# Designing a minibinder for a transketolase C-terminal domain

The target is a transketolase C-terminal domain-containing protein from Bacillota.

Target sequence: MPEHGLESRPTVLTDYSTPSYQMTKSGEKVALLALGGLYSHGEKVAKVLAENGINATLINPLFINDLDQAFLENLVENHQVIATIEDGILDGGFGQKVASFLGKDDVKILNFGAKREFNDSVPVTELYNRYHLTPELMVADILSFLK

Starting binder sequence: SPEEREEALEDYIASLLFRGMIRGLNGEDPEEIYRDLLENPPENYPGYSPENLSPEELERVTRVLERMKRELAQ

Modelled complex:
């Protein structure tokens, strides 16, 4: 009788087995990795970059459990700056994992997010400036590494 | 340990506050942001489960989010 062991345990392709990052706008020089809930903020950053002459690549990292390493290595080929925009604490976050993985490559990595601190007396608008969270401040940082 | 739980709570609160700040920058209604973050917290934050908040911890989270809401409305 034929054995069905290999055929009866099908390898099911999942979203994990395909490229996990979604490139929603193709560009060059600058790549923006904006985590899911911050994707609209990434769109604003890309718009301000375009007003400054940079057609940036915009990416939604759909899965953050593991890095899409092949995607990231391909990204380096056409981009000088990779900026991550994440909705949490930078320490131990997605952006630091990207920076650690690409540390061997000739690319500048910028991580945008918050530091672990609480100060109930600090106005929210001051925190925007302190962490460079407005699109204009992010773009200023990004452009500084292109020039 | 109690120290590890306190650190995890602080990281959780910081993540909520940061999400709210960015949504405020994007022009969302502060009341909607407050309600959403309180009622539909992110499922995963390393080292802390939001489902296990004590009454005191929930009060602290609520106070921080209420302050954020007030400041975003200004």
């Amino acid at each position: 009788m034929p054995e069905h062991g290999l055929e009866s345990r099908p390898t099911v392709l999942t979203d994990y087995s395909t490229p996990s990052y979604q490139m929603t706008k193709s560009g060059e020089k600058v790549a923006l990795l904006a985590l899911g809930g911050l994707y609209s903020h990434g769109e604003k950053v890309a718009k301000v970059l375009a007003e400054n002459g940079i057609n940036a690549t915009l990416i939604n990292p759909l899965f953050i459990n593991d890095l899409d390493q092949a995607f990231l290595e391909n990204l380096v080929e056409n981009h000088q700056v990779i900026a991550t925009i994440e909705d949490g604490i930078l320490d131990g976050g997605f952006g630091q994992k990207v920076a650690s993985f690409l540390g061997k490559d000739d690319v500048k990595i910028l991580n945008f997010g918050a530091k672990r601190e609480f100060n109930d007396s600090v106005p929210v608008t001051e925190l925007y400036n302190r962490y460079h969270l407005t699109p204009e401040l992010m773009v200023a940082d990004i452009l500084s590494f292109l020039k | 340990s109690p120290e590890e739980r306190e650190e995890a709570l602080e990281d959780y609160i910081a993540s909520l506050l940061f999400r709210g700040m960015i949504r405020g920058l994007n022009g969302e209604d502060p009341e909607e942001i407050y309600r959403d973050l309180l009622e539909n917290p992110p499922e995963n934050y390393p080292g802390y489960s939001p489902e296990n908040l004590s009454p005191e911890e929930l009060e602290r989270v609520t106070r921080v989010l209420e302050r954020m809401k007030r400041e975003l409305a200004q």

Nothing here is measured in the lab: both the structures and the effects on binding are computed predictions.

## 1. I13V+M21K

Both changes lie in the binder's first helix. Ile13 makes no consistent target contact, while Met21 rests against target Val124, Leu127 and Tyr128 and forms a backbone hydrogen bond with Tyr128.

The variant is predicted to weaken binding and has no reliable modelled placement. A charged lysine probably suits this hydrophobic patch poorly, though Val13 could also contribute. The parent sequence stays.

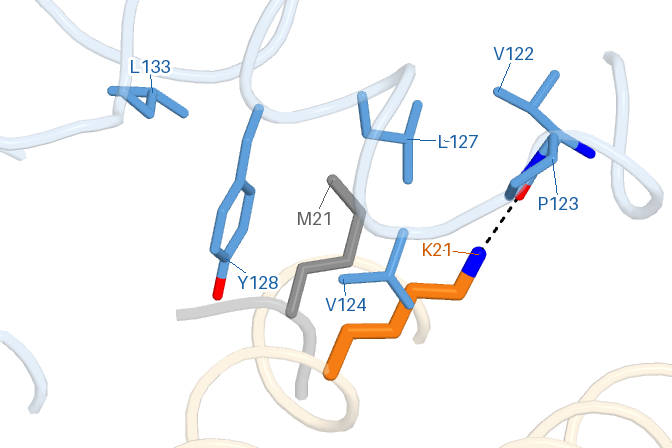
M21K near target Val124, Leu127 and Tyr128, with the old side chain gray, the new one orange and target residues blue. Each close-up shows one of several predicted models, with close polar atoms joined by dashes; the text counts only contacts that most of the models share.

## 2. D11N

Binder Asp11, in helix 1, forms a salt bridge with target Arg116.

Predicted binding is about the same, and the change is not kept. Asn11 hydrogen-bonds to the same arginine, suggesting that a neutral polar partner can stand in for the charge.

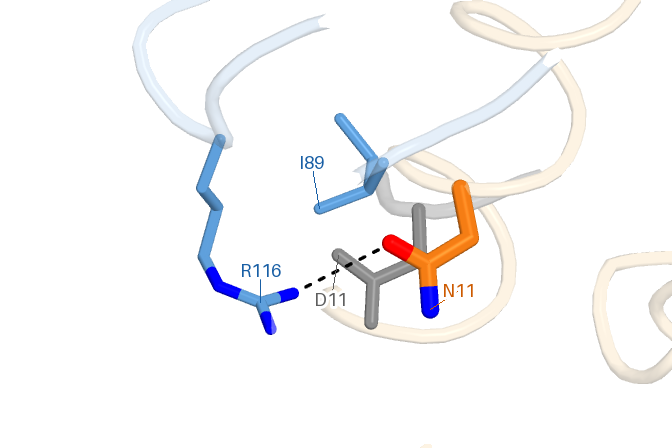
D11N beside target Ile89 and Arg116.

## 3. L25K

Further along helix 1, binder Leu25 nestles against target Tyr128, Leu133 and Thr134.

Lysine is predicted to weaken binding, so leucine stays. The complex becomes too uncertain to read contacts from, but a charged tip is a plausible misfit on this largely nonpolar surface.

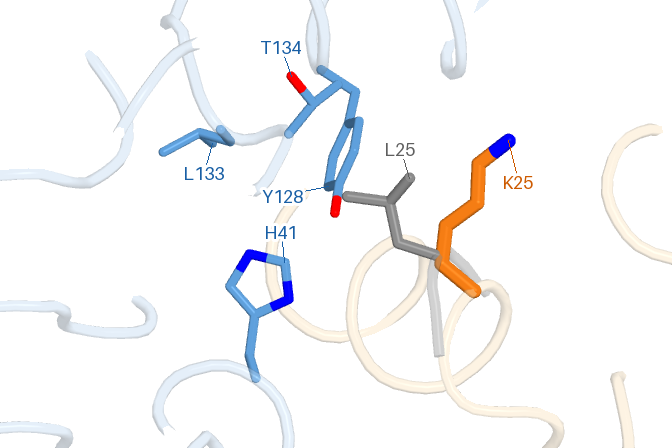
L25K near target Tyr128, Leu133 and Thr134.

## 4. D11I+L25A

These changes replace binder Asp11, which pairs with target Arg116, and binder Leu25, which covers target Tyr128, Leu133 and Thr134.

Together they are predicted to weaken binding and are dropped. No dependable arrangement emerges. Isoleucine offers arginine no polar partner, and alanine has less reach than leucine, so either loss could be responsible.

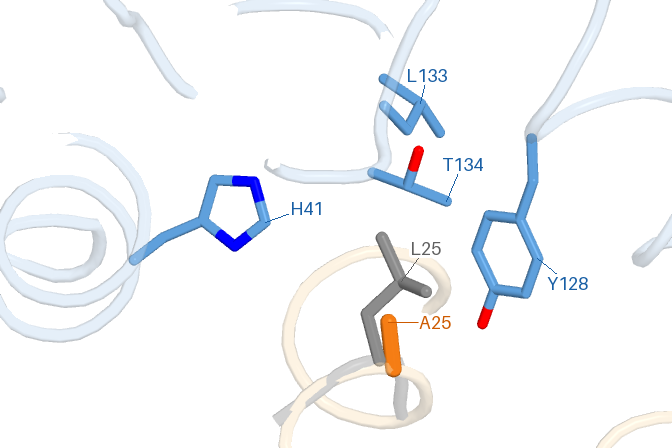
L25A near target Tyr128, Leu133 and Thr134.

## 5. R67V

Binder Arg67, in helix 3, lies against target Asp120 and Ser121, making both a salt bridge and a hydrogen bond to the backbone of Asp120.

Valine leaves predicted binding essentially unchanged and is not adopted. Val67 has no lasting contact with the target, so the arginine's interactions appear dispensable, perhaps because water competes for them.

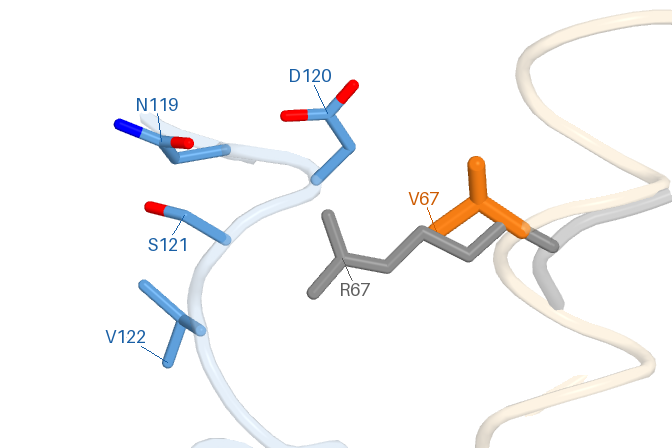
R67V near target Asp120 and Ser121.

## 6. M21R+E71M

Binder Met21 sits on target Val124, Leu127 and Tyr128. Binder Glu71, in helix 3, touches Val124 and hydrogen-bonds to its backbone.

This variant is predicted to weaken binding, and the parent sequence stands. Its position on the target is uncertain. Arginine brings charge to a hydrophobic patch while methionine removes a good hydrogen-bond acceptor, and both may matter.

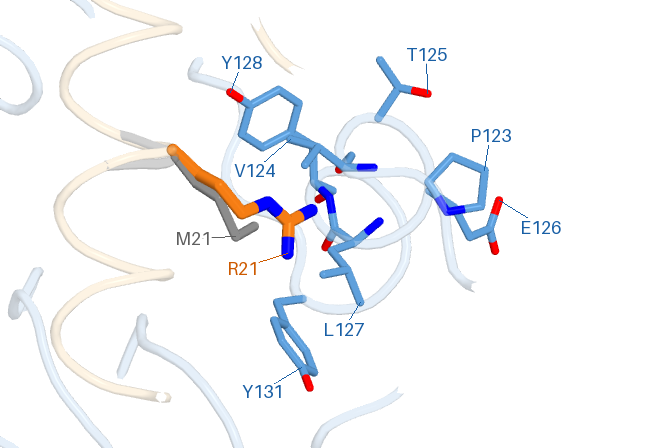
M21R near target Val124, Leu127 and Tyr128, with the variant overlaid on the earlier design's pose.

## 7. I13W+F18K

Binder Ile13 is not a regular part of the interface. Binder Phe18, also in helix 1, meets target Leu38, Glu86, Asp87, Gly113, Ala114 and Leu133.

The pair is predicted to weaken binding and is discarded, with no trustworthy geometry to inspect. Burying lysine may be costly even near acidic residues, or the bulky tryptophan may disturb the binder.

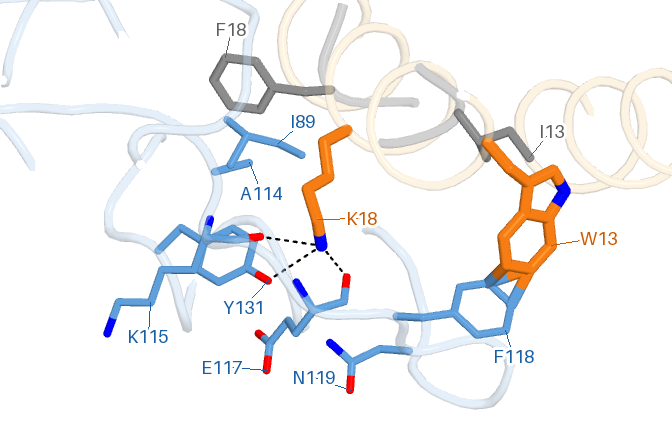
I13W+F18K with target Ile89, Ala114, Phe118 and Tyr131.

## 8. N26Y

Binder Asn26, in helix 1, touches and hydrogen-bonds to target Lys44.

Tyrosine is predicted to strengthen binding, and this variant becomes the parent sequence. Tyr26 hydrogen-bonds to target His41 and leans on both His41 and Lys44. Its ring probably helps by covering more of this target helix while retaining a polar group. Elsewhere, binder Val64 reaches target Asp120, and binder Ile22 loses target Leu133.

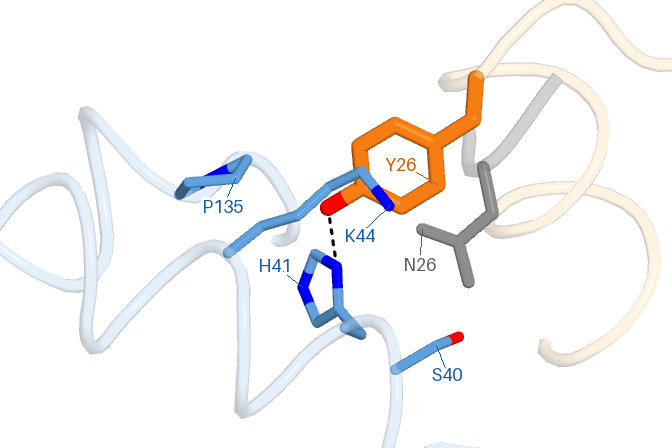
N26Y beside target His41 and Lys44.

## 9. F18V+S54T

Binder Phe18 spans the pocket lined by target Leu38, Glu86, Asp87, Gly113, Ala114 and Leu133. Binder Ser54 sits in a loop with no persistent target contact.

The combination is predicted to strengthen binding, and both changes carry forward. Val18 touches only target Asp87 and Leu133, Thr54 stays off the interface, and binder Ser15 gains a hydrogen bond to Asp87. A smaller side chain may let the helix settle better, though this variant cannot separate the two changes.

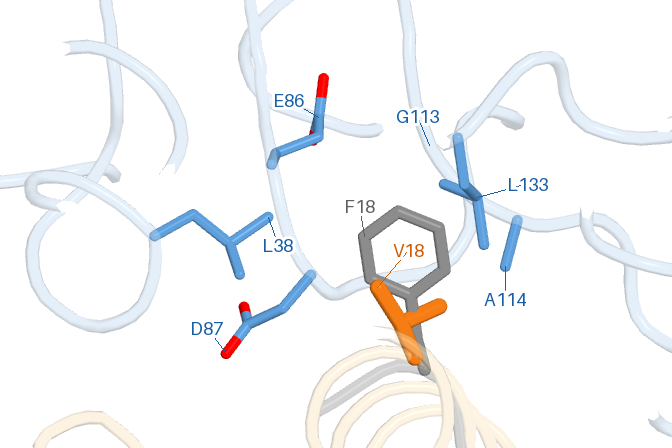
F18V among target Leu38, Glu86, Asp87, Ala114 and Leu133.

## 10. V18L+L25K

Binder Val18 contacts target Asp87 and Leu133. Binder Leu25 now lies on target Tyr128 and Thr134, with a backbone hydrogen bond to Tyr128.

These changes are predicted to weaken binding, and neither is kept. Leu18 meets target Asp87, Gly88 and Ala114, while Lys25 retains only its touch on Tyr128. Binder Met21 loses target Leu127 and its hydrogen bond to Tyr128, and new hydrogen bonds from binder Asn44 and Glu71 evidently do not compensate. L25K is unfavorable alone in variant 3, so the effect of Leu18 remains unclear.

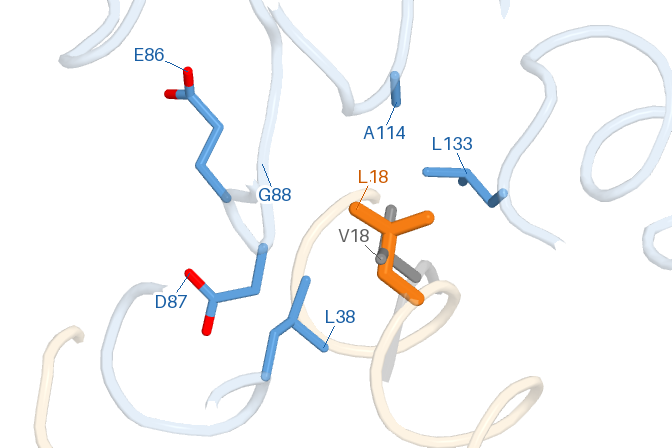
V18L near target Asp87, Gly88, Ala114 and Leu133.

## 11. L25S+Y26G

Binder Leu25 contacts target Tyr128 and Thr134, and its neighbor Tyr26 engages target His41 and Lys44.

Shrinking both is predicted to weaken binding, so the parent sequence remains. Ser25 still touches and hydrogen-bonds to Tyr128, but Gly26 only grazes Lys44, and binder Met21 loses its hydrogen bond to Tyr128. Reduced surface coverage is a likely cause, and glycine may also loosen the helix.

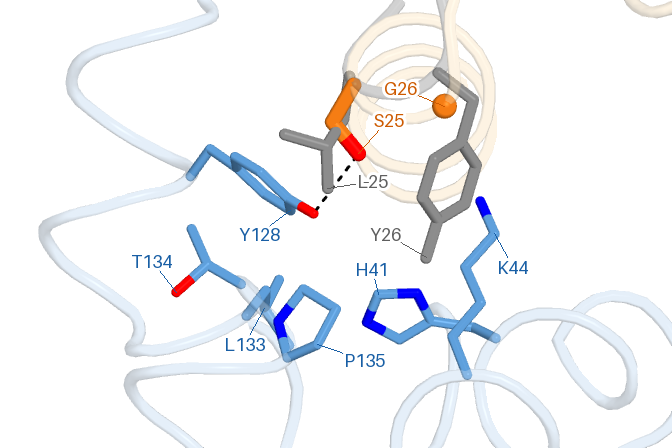
L25S+Y26G near target His41, Lys44, Tyr128 and Thr134.

## 12. E71D

Binder Glu71 rests against target Pro123 and Val124 and hydrogen-bonds to the backbone of Val124.

The shorter aspartate is predicted to strengthen binding and joins the parent sequence. Asp71 makes the same contacts, and binder Asp11 loses a touch on target Ile89, so contacts do not explain the gain. A less flexible side chain may hold the hydrogen bond at lower cost.

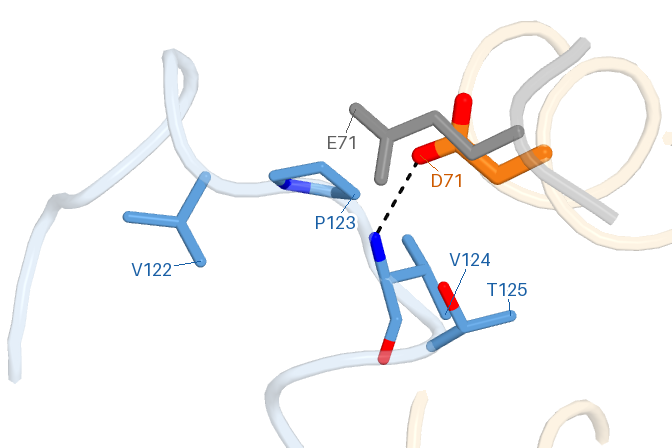
E71D beside target Pro123 and Val124.

## 13. L17V+I22L

In helix 1, binder Leu17 touches target Val124, and binder Ile22 lies against target Leu38 and His41.

The pair has little predicted effect on binding and is set aside. Val17 only brushes target Val124 and Leu127, while Leu22 keeps the old contacts and adds target Leu133. Both hydrophobic swaps may be tolerated, or their effects may cancel.

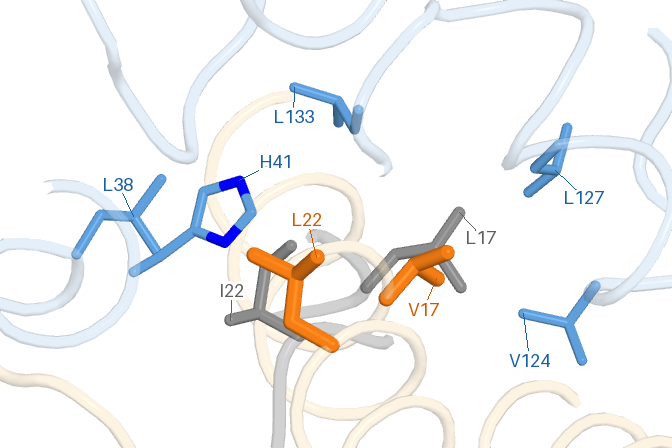
L17V+I22L with target Leu38, His41, Val124, Leu127 and Leu133.

## 14. V64I

Binder Val64, in helix 3, has no stable target contact in the current parent sequence.

Predicted binding holds level, and valine stays. Ile64 is likewise clear of the target, which probably explains why the added carbon matters little despite small contact shifts elsewhere.

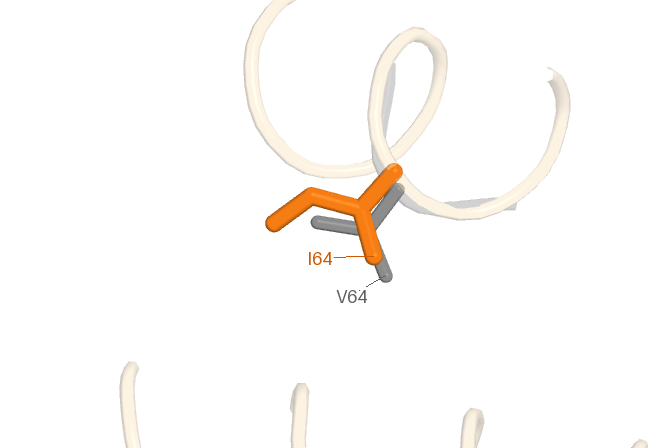
V64I, with no target residue close enough to draw.

## 15. V18F

This change restores the starting residue in place of binder Val18, which touches target Asp87 and Leu133.

It is predicted to weaken binding sharply, and valine is retained. Phe18 regains its broad pocket contacts, but binder Glu10 loses target Phe118, and binder Arg67 and Met68 lose target Val124. The ring may prop the binder away from the surrounding surface. This single change supports valine as the source of the gain in variant 9, and shows that more contacts at one position need not help the whole interface.

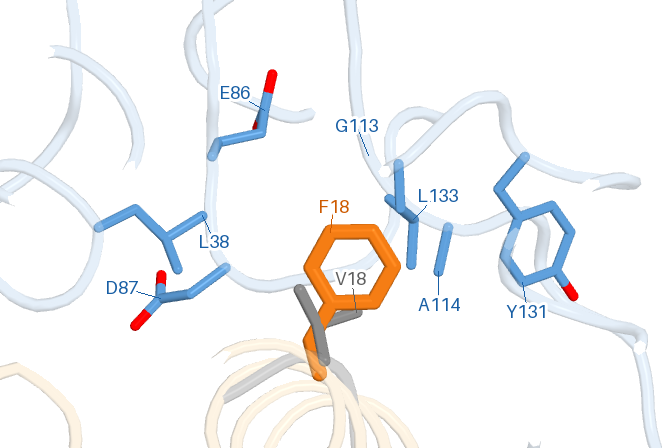
V18F among target Leu38, Glu86, Asp87, Ala114 and Leu133.

## 16. A14G+Y45F

Binder Ala14, in helix 1, sits against target Ile89. Binder Tyr45 lies in a loop without sustained target contact.

The variant is predicted to strengthen binding and becomes the parent sequence. Gly14 skims target Gly88 and Ile89, Phe45 stays off the interface, and binder Val18 gains target Gly88 and Ala114. Removing a methyl group may allow a closer approach, although neither change is tested alone. The gain comes despite binder Ser15 losing a hydrogen bond to target Asp87 and binder Glu7 nearing the like-charged target Asp91.

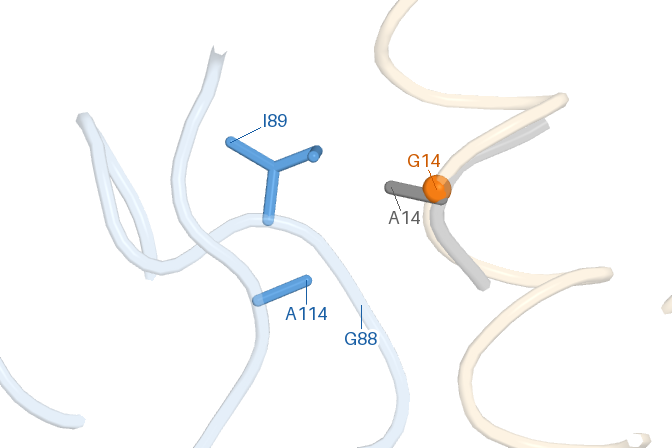
A14G beside target Gly88, Ile89 and Ala114.

## 17. G24A

Binder Gly24, in helix 1, makes only glancing contact with target Tyr128.

Alanine makes no appreciable difference to predicted binding and is not carried forward. Its contact is equally faint. Binder Leu72 gains target Val124 and Tyr128, but binder Val18 loses target Ala114 and binder Leu25 loses its hydrogen bond to Tyr128, shifts that may balance out.

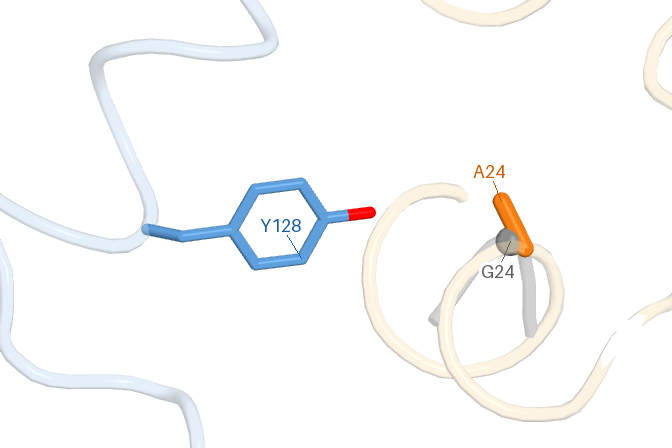
G24A beside target Tyr128.

## 18. V18T

Binder Val18 now fits against target Asp87, Gly88 and Ala114.

Threonine is predicted to weaken binding, so valine stays. Thr18 keeps only Asp87, while binder Leu17 loses target Leu127 and binder Met21 loses target Leu133. Threonine is close to valine in shape but trades a methyl for a hydroxyl, suggesting that the pocket prefers a nonpolar occupant as well as a small one.

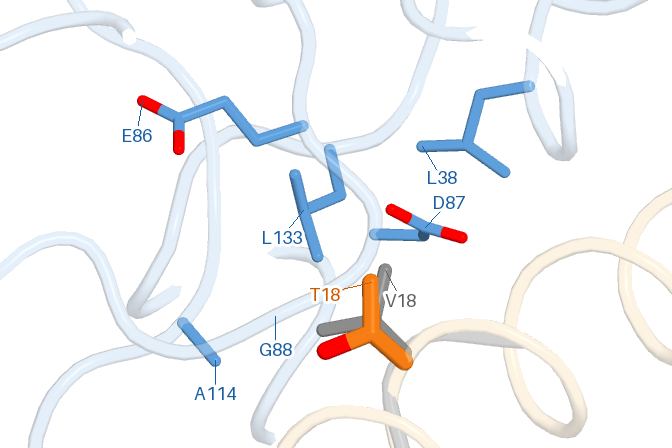
V18T near target Asp87, Gly88 and Ala114.

## The final design and what the target favors

The best design is variant 16, carrying A14G+F18V+N26Y+Y45F+S54T+E71D. It is predicted to bind far more strongly than the starting sequence, with a confidently modelled interface.

Final binder sequence: SPEEREEALEDYIGSLLVRGMIRGLYGEDPEEIYRDLLENPPENFPGYSPENLTPEELERVTRVLERMKRDLAQ

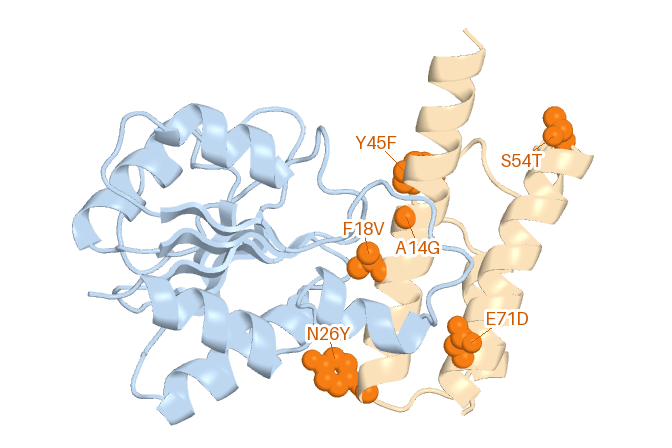
The whole final complex, with the target pale blue, the binder pale orange and side chains that differ from the start as orange spheres.

The predictions favor an interface carried mainly by binder helix 1. Position 18 does best with small, nonpolar valine against target Asp87, Gly88 and Ala114. Binder Met21 and Leu25 supply hydrophobic cover around target Tyr128, flanked by binder Leu17 and Ile22. Position 26 favors tyrosine, which offers a ring and a hydrogen bond to target His41. Glycine at 14 is favored together with Phe45, though their shares are unknown.

Among the polar contacts, the predictions favor a short acidic side chain at binder position 71, facing the backbone of target Val124. Binder Glu7, Glu10 and Asp11 pair with target Arg116, though asparagine also serves at 11, and the salt bridge from binder Arg67 appears optional. Binder Ser15 and Arg19 engage target Asp87 but are never varied.

The predictions argue against phenylalanine or threonine at 18 and lysine at 25. On the less certain evidence of paired changes, they also discourage positive charge at 18 or 21 and very small side chains at 25 and 26.